The surface this nanobody covers on its target, a CENP-V/GFA domain-containing protein from Gammaproteobacteria, is a patchwork of strands and loops. Acidic residues sit near the start of the chain, and arginines and aromatic rings come from the middle and the C-terminal end.

The target sequence: MKGQCHCGNVKLEIPEVTETGTSCNCSVCSRYGAIWGYFTKADVTLTIGDGGLSSYCYGDKSISFNFCKVCGGLTHYSSTTHGAGERLAVNYRMFGPDVLEQIRIRHFDGAATWKYLD

The starting nanobody: QVQLVESGGGLVQAGDSLRLSCAASGTFFHTYDMGWFRQALGKEREFVAVISFNGGRTYYTDSVKGRFTISRDNAKNTVYLQMNSLKPEDTAVYYCARGAGPFFGRLVDPNDADYWGQGTQVTVSS

Co-folded model of the target and the binder:
């Protein structure tokens, strides 16, 4: 299963789509409309073109968000604490609407309660 | 479809030990935190233990700490709960759960699980 940012600078390959994905309402995730699929780094093939990545850590710096430096697409994030160096979340928005239709989206209240709402 | 199947429950006497197993189907078992919950008759389902995706971290409710040990074998897609020094208060249906998100410790609320097993009965007589 292949996904990419709009310009193609950042490419992602996963073995298959996960059963569920996460929509978080926190300030960063809500602005990008991200839908997170959770993997290990070993499960995901990342290809980063000459345009490179930009990274953003916010709040307690527990998450590093990664963006295509050319088109600004939010492609994936990694944990700086739990599973650091081993965990990676892909943004399913990079895989298109047909892939998103296969996923049961769970809604996470990252803005307030830190709980799944559904 | 993800299925979680618990086994190893039964009737035992206080002070005895039991080992519960939870076999998980599907791919990506190694990416999820896994946990055990329990529900005694007439009570709400309560958190027992959680283990991180790679087995590196564990967390327990206070009433079982030092007596119960959660472990996992990612090659067999299985999570375990070793229950030692059992007490009548440990009598419950025990449920295996798969966490919805990547963050360790979150699977202390039942709503943070994506999937549940059907449960296995543990009965501890005095």
């Amino acid at each position: 299963m292949k996904g990419q940012c709009h310009c193609g600078n950042v490419k992602l390959e996963i073995p298959e789509v996960t059963e569920t994905g996460t929509s978080c309402n926190c300030s960063v995730c809500s602005r990008y409309g991200a839908i997170w699929g959770y993997f290990t780094k070993a499960d995901v093939t990342l290809t980063i073109g000459d345009g490179g990545l930009s990274s953003y850590c916010y709040g307690d710096k527990s998450i590093s968000f990664n963006f295509c430096k050319v088109c600004g697409g939010l492609t994936h994030y990694s944990s700086t604490t739990h599973g650091a160096g081993e965990r990676l979340a892909v943004n399913y928005r990079m895989f298109g609407p047909d892939v998103l239709e296969q996923i049961r989206i769970r809604h996470f209240d990252g803005a307030a309660t830190w709980k799944y709402l559904d | 479809q993800v299925q979680l199947v618990e086994s190893g429950g039964g009737l035992v006497q206080a002070g005895d030990s039991l080992r519960l197993s939870c076999a998980a189907s599907g791919t990506f078992f190694h990416t999820y935190d896994m946990g055990w919950f329990r529900q005694a008759l007439g009570k709400e389902r309560e958190f027992v233990a959680v283990i991180s995706f790679n087995g590196g971290r564990t967390y327990y409710t206070d009433s079982v700490k030092g007596r119960f040990t959660i472990s996992r074998d990612n090659a067999k897609n299985t999570v375990y709960l070793q229950m030692n020094s059992l007490k009548p208060e440990d009598t419950a249906v025990y449920y295996c759960a798969r966490g919805a998100g990547p963050f360790f410790g979150r699977l202390v609320d039942p709503n943070d699980a994506d999937y549940w097993g059907q449960g296995t009965q543990v009965t501890v007589s005095s």

Residues are numbered sequentially along each chain, without an antibody numbering scheme. All structures and binding effects here were computed rather than measured, and they may be mistaken.

In the starting model, the binder's CDR1 lay against target Glu16, Phe39 and Asp43, and CDR2 met target Glu86 and Arg87. The long CDR3 reached from target Glu19 to the stretch around Tyr116.

The first variant was Asn54Tyr/Ala100Leu/Asp114Trp. Binder Asn54 had hydrogen-bonded to target Glu86, and Ala100 had rested against target Tyr116, bonding to it through the backbone. Binder Asp114 had held target Thr20 and Arg104 by hydrogen bonds and Arg106 by a salt bridge. Predicted affinity decreased sharply, and the binder could not be placed reliably. Losing a carboxylate beside the arginines was a plausible cost, though all three side chains had grown.

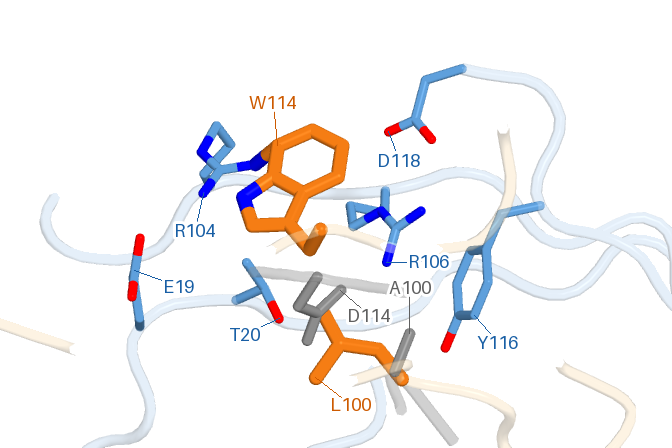
Asp114Trp and Ala100Leu near target Thr20, Arg104, Arg106 and Tyr116, with old side chains gray, new ones orange and target residues blue. The close-ups each come from a single predicted structure, whose polar contacts are dashed; some don't hold up in repeat predictions, and the text doesn't count them.

Thr31Ser/Asp33Ser changed CDR1. Binder Thr31 had leaned on target Phe39, its backbone bonded to Arg87, while binder Asp33 only grazed target His82 and Arg87. The result was a large decrease in predicted affinity, with no dependable model of the complex. The serines may have given up both nonpolar contact with the phenylalanine and a helpful charge near the arginine.

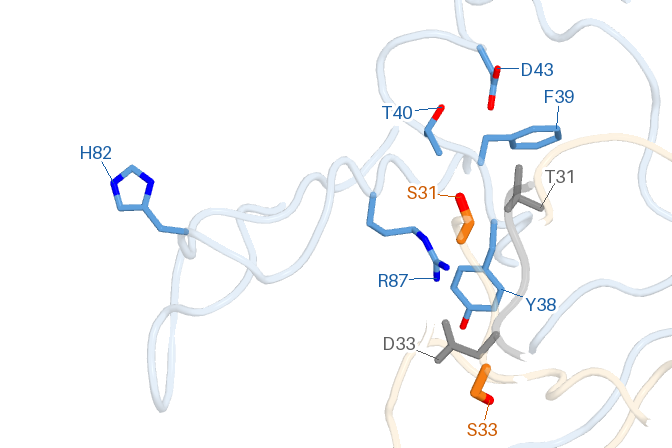
Thr31Ser and Asp33Ser with target Phe39, His82 and Arg87.

Asn54Tyr/Ala100Leu revisited the binder residues facing target Glu86 and Tyr116, this time keeping binder Asp114. Predicted affinity again decreased steeply, although the complex could now be modelled. Binder Tyr54 lay along target Ala84, Gly85 and Glu86, but Leu100 made only glancing contacts, without alanine's backbone bond to target Tyr116. Binder Asn111 lost its bond to Tyr116 too, and Pro102 switched its bond from target Arg87 to Tyr77. Leucine may have nudged CDR3 out of place, though the tyrosine could share the blame.

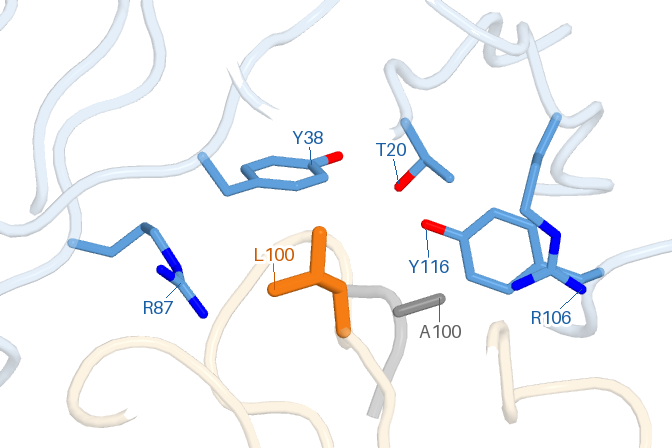
Ala100Leu among target Thr20, Tyr38, Arg87, Arg106 and Tyr116.

Next came Phe53Asp/Asp112Tyr. The ring of binder Phe53 had sat against target Thr40, Glu86 and Arg87, and binder Asp112 had touched target Tyr116 and bonded to its backbone. There was a large decrease in predicted affinity, and the binder's position became uncertain. Aspartate at 53 would replace a broad ring with a negative charge near target Glu86, one possible explanation.

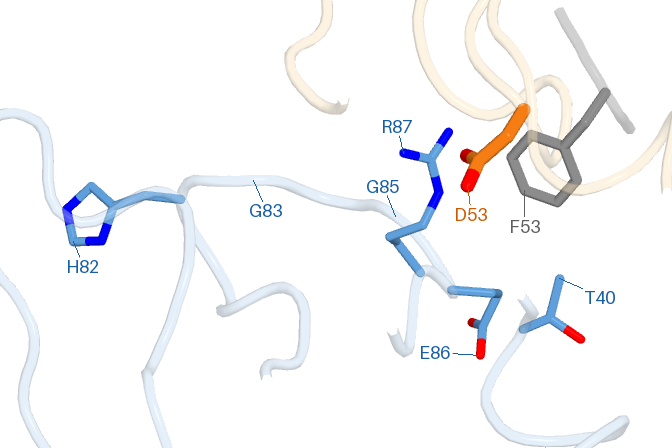
Phe53Asp beside target Thr40, Glu86 and Arg87.

Tyr32Met/Phe103Arg/Asp112Tyr paired the same substitution facing target Tyr116 with two others. Binder Tyr32 had brushed target Thr18 and Glu19, and Phe103 had contacted target Ile63. Predicted affinity decreased heavily, leaving no trustworthy arrangement to inspect. Arginine is a poor partner for isoleucine, but the effects of the three substitutions could not be separated.

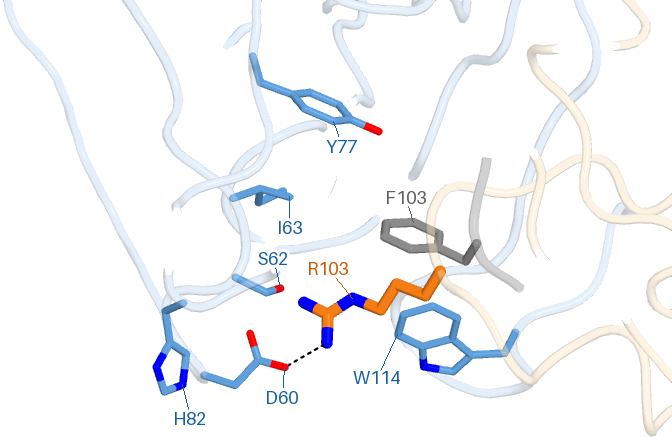
Phe103Arg near target Asp60, Ile63, Tyr77 and Trp114.

Phe53Tyr/Arg98Glu/Asp114Glu altered the binder's ring beside target Glu86 and Arg87, along with the salt bridges from binder Arg98 to target Glu19 and from binder Asp114 to target Arg106. Predicted affinity showed a large decrease, and the complex was unresolved. The charge reversal was the likeliest culprit, since it would set one glutamate against another.

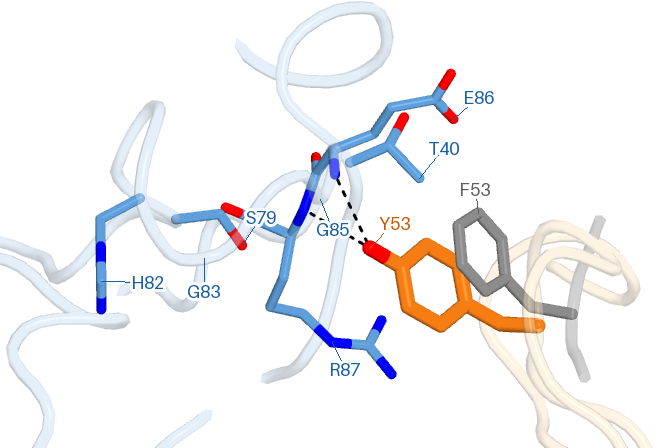
Phe53Tyr with target Thr40, His82, Glu86 and Arg87.

In Tyr32Lys/Arg98Lys/Phe104Met, the first two binder positions had faced target Glu19, one loosely and one through a salt bridge. Binder Phe104 had lain against target His82 and bonded to it through the backbone. Predicted affinity decreased greatly, with no reliable placement. Positive charge near Glu19 was apparently not enough, and the shapes of the original side chains may have mattered.

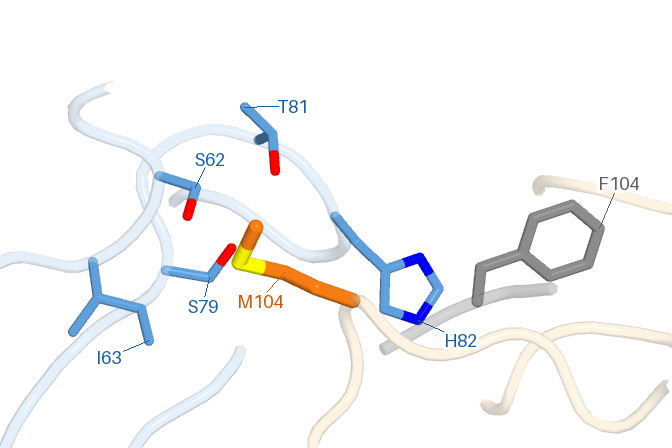
Phe104Met near target Ile63, Thr81 and His82, with the variant laid onto the earlier design's pose.

Tyr32Glu/Asn111Tyr/Tyr115Gln replaced binder Tyr32 and Tyr115, both neighbors of target Glu19, and binder Asn111, which had hydrogen-bonded to target Arg106 and the backbone of Tyr116. A steep decrease in predicted affinity followed, and the docking was too uncertain to read. Glu32 might have repelled target Glu19, while tyrosine may have been unable to reproduce asparagine's short reach to the backbone.

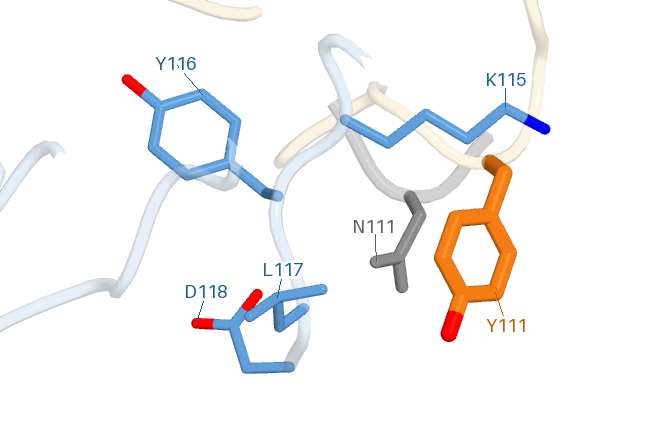
Asn111Tyr alongside target Lys115, Tyr116, Leu117 and Asp118.

Tyr32Ile/Ser52Asn/Gly101Asn involved only light contacts: binder Tyr32 with target Thr18 and Glu19, Ser52 with target His82, and Gly101 with target Tyr38, Arg87 and Tyr116. Predicted affinity decreased sharply, and no convincing complex emerged. Such faint contacts did not explain the loss. Glycine may have allowed a bend that CDR3 needed.

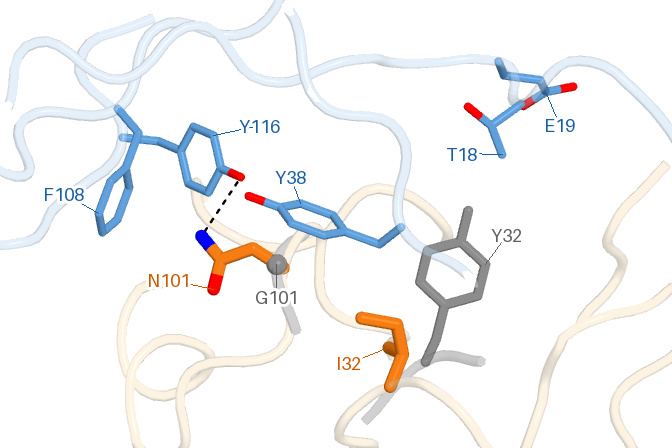
Gly101Asn and Tyr32Ile with target Thr18, Glu19, Tyr38 and Tyr116.

Thr31Arg/Asp33Glu/Ala100Gly returned to the binder positions against target Phe39, near Arg87 and against Tyr116, respectively. The decrease in predicted affinity was large, and the binding mode was unclear. Arg31 would bring a positive charge toward target Arg87, and Gly100 would remove a methyl group and loosen the loop. Either could have contributed.

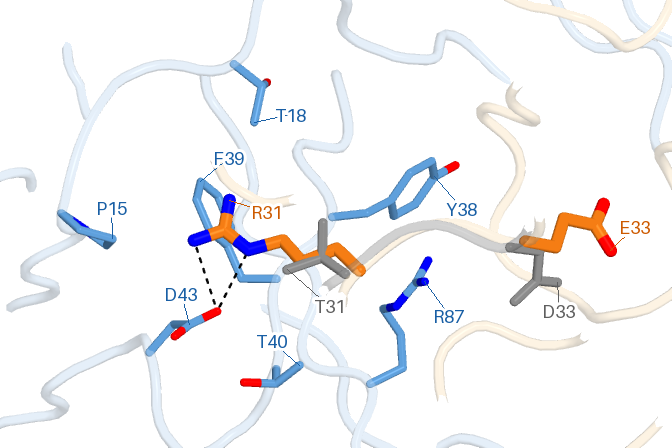
Thr31Arg and Asp33Glu near target Phe39, Asp43 and Arg87.

Phe104Asn/Asp112Trp changed the CDR3 residues that had contacted and hydrogen-bonded to target His82 and Tyr116, respectively. Predicted affinity increased, making this the best design so far, and both substitutions were carried forward. Binder Asn104 now touched target Trp114 instead of His82. Binder Trp112 lay against target Tyr116 without the old hydrogen bond, and binder Asp114 added a salt bridge to target Arg104, while binder Phe28 lost contact with target Thr18 and Phe39.

Contact between aromatic rings may have helped, but neither substitution was tested alone. Tyrosine at 112 had appeared in two losing variants, so either their other substitutions were responsible or not every ring would do.

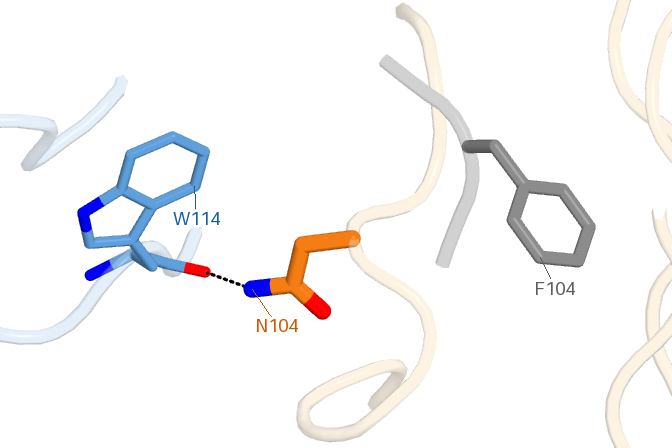
Phe104Asn beside target Trp114, with the old binder laid onto the new pose.

On this new background, Tyr32Leu/Ala113Trp replaced binder residues that had only skimmed the target, Tyr32 at Thr18 and Glu19, and Ala113 at Arg106. Predicted affinity decreased by a wide margin, and the model no longer located the binder with confidence. Tryptophan may have been too bulky, or the tyrosine may have mattered more than its contacts suggested.

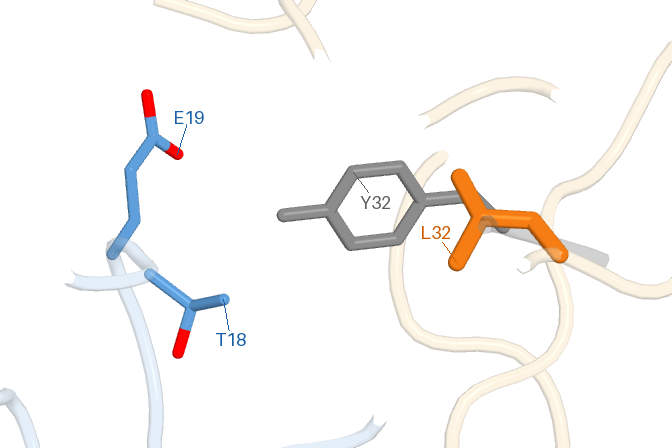
Tyr32Leu next to target Thr18 and Glu19.

Asn54Lys/Ala100Glu/Ala113Trp tried that tryptophan near target Arg106 in different company. By now binder Asn54 was only just reaching target Glu86, and Ala100 sat against target Arg106 and Tyr116. Although both new charges looked complementary, predicted affinity decreased sharply and the pose was unreliable. Crowding around Arg106 was a possible cause.

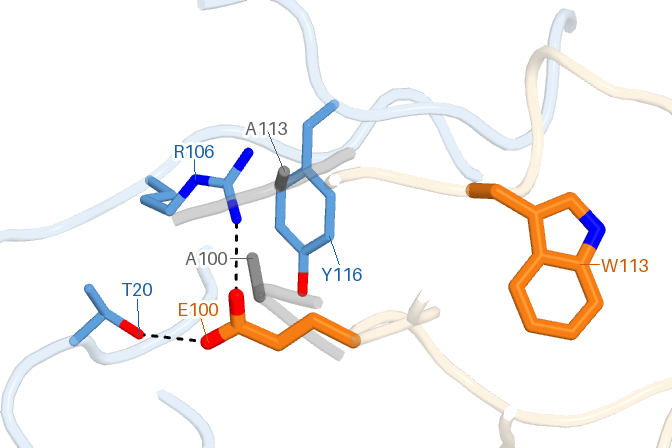
Ala100Glu and Ala113Trp with target Thr20, Arg106 and Tyr116.

Phe28Gln/Thr31Tyr/Leu107Arg touched both ends of the interface. Binder Phe28 had rested on target Pro15 and Glu16, Thr31 on target Phe39, and Leu107 on target Lys115. An increase in predicted affinity made this the best design so far, and all three were kept.

Binder Tyr31 retained the contact with target Phe39 and the backbone bond to Arg87, while also reaching Asp43 and hydrogen-bonding to Glu16. Binder Gln28 still touched target Glu16, and Arg107 had no lasting partner. Binder Tyr32 gained a hydrogen bond to target Glu19, although the Thr27 bond to target Glu16 and the Asp114 salt bridge to target Arg104 were lost. A hydroxyl-tipped ring seemed well suited to this mixed aromatic and acidic patch, but its contribution was not isolated.

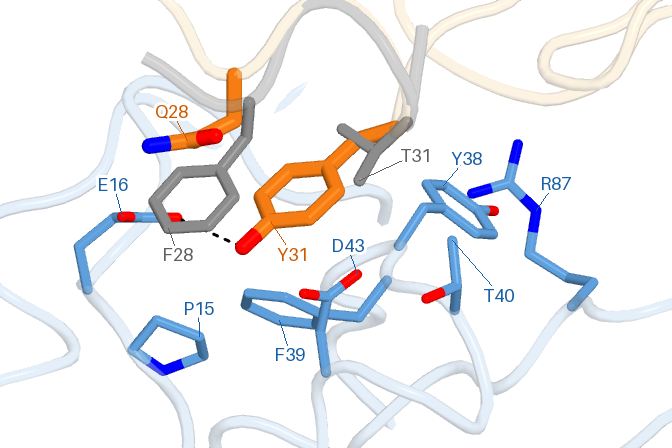
Thr31Tyr and Phe28Gln among target Pro15, Glu16, Phe39, Asp43 and Arg87.

Ala100Asp/Tyr115Arg placed charges where binder Ala100 had met target Arg106 and Tyr116, and where binder Tyr115 had grazed target Glu19. Predicted affinity decreased. The new salt bridges did form, Asp100 with target Arg106 and Arg115 with target Glu19, and Asp100 also bonded to target Thr20. However, binder Asp114 lost Thr20 and sat close to the like-charged Glu19, and binder Tyr32 lost its bond to that glutamate. The newcomers seemed to compete for partners that were already engaged.

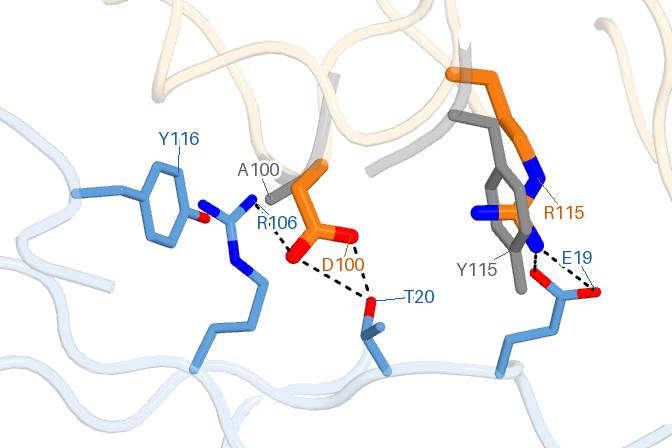
Ala100Asp and Tyr115Arg with target Glu19, Thr20, Arg106 and Tyr116.

Tyr31His/Gly101Gln/Asp109Glu altered the binder's tyrosine spanning target Glu16, Phe39 and Asp43, the glycine whose backbone now bonded to target Tyr116, and the aspartate against target Lys115. Predicted affinity suffered a large decrease, with no credible complex. Histidine may have been too short to reach Glu16, and glutamine may have strained the loop at 101.

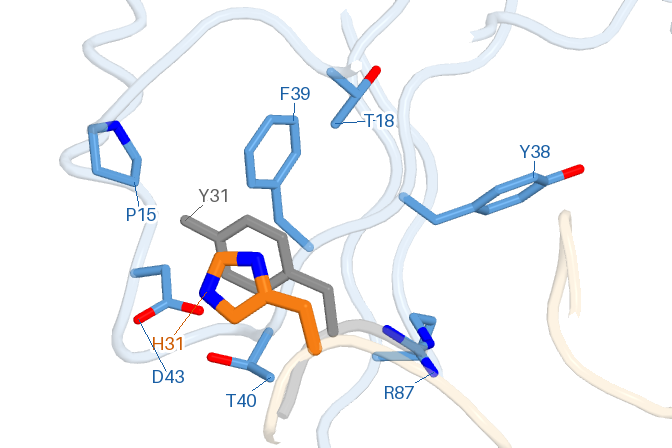
Tyr31His near target Phe39, Asp43 and Arg87.

The best design overall carried Phe28Gln/Thr31Tyr/Phe104Asn/Leu107Arg/Asp112Trp. Its predicted affinity was far higher than that of the starting nanobody, and its interface was modelled with confidence.

Its sequence: QVQLVESGGGLVQAGDSLRLSCAASGTQFHYYDMGWFRQALGKEREFVAVISFNGGRTYYTDSVKGRFTISRDNAKNTVYLQMNSLKPEDTAVYYCARGAGPFNGRRVDPNWADYWGQGTQVTVSS

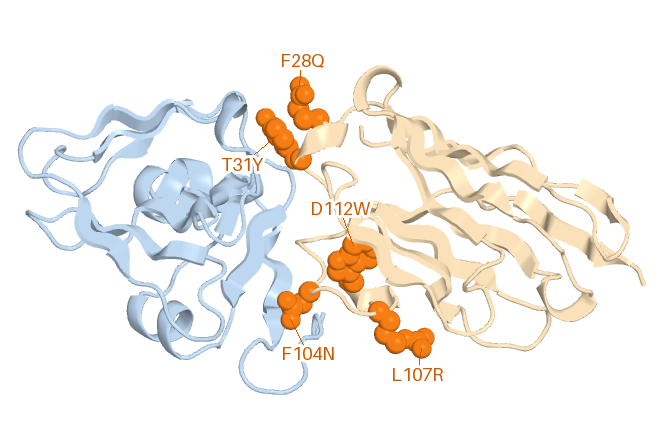
The whole final complex, with the target pale blue, the binder pale orange and side chains that differ from the start as orange spheres.

For this target, the predictions favor aromatic side chains supported by well-placed charges. In the binder, that means tyrosine at 31 across target Glu16, Phe39 and Asp43, phenylalanine at 53 against target Thr40, Glu86 and Arg87, and tryptophan at 112 on target Tyr116. Binder Tyr32 and Arg98 serve target Glu19, while binder Asp33 pairs with target Arg87, and binder Asp114 with target Thr20 and Arg106. Polar residues complete the modelled interface, with binder His30 at target Asp43, Asn104 at target Trp114 and Asn111 on the backbone of target Tyr116.

The predictions also favor keeping binder Ala100, Gly101 and Ala113 as they are, small enough to let CDR3 lie close. They argue against replacing binder Tyr32, bringing acidic side chains toward target Glu19, or adding salt bridges that displace existing bonds. Because every variant combined substitutions, these preferences are firmer as a set than at any single position.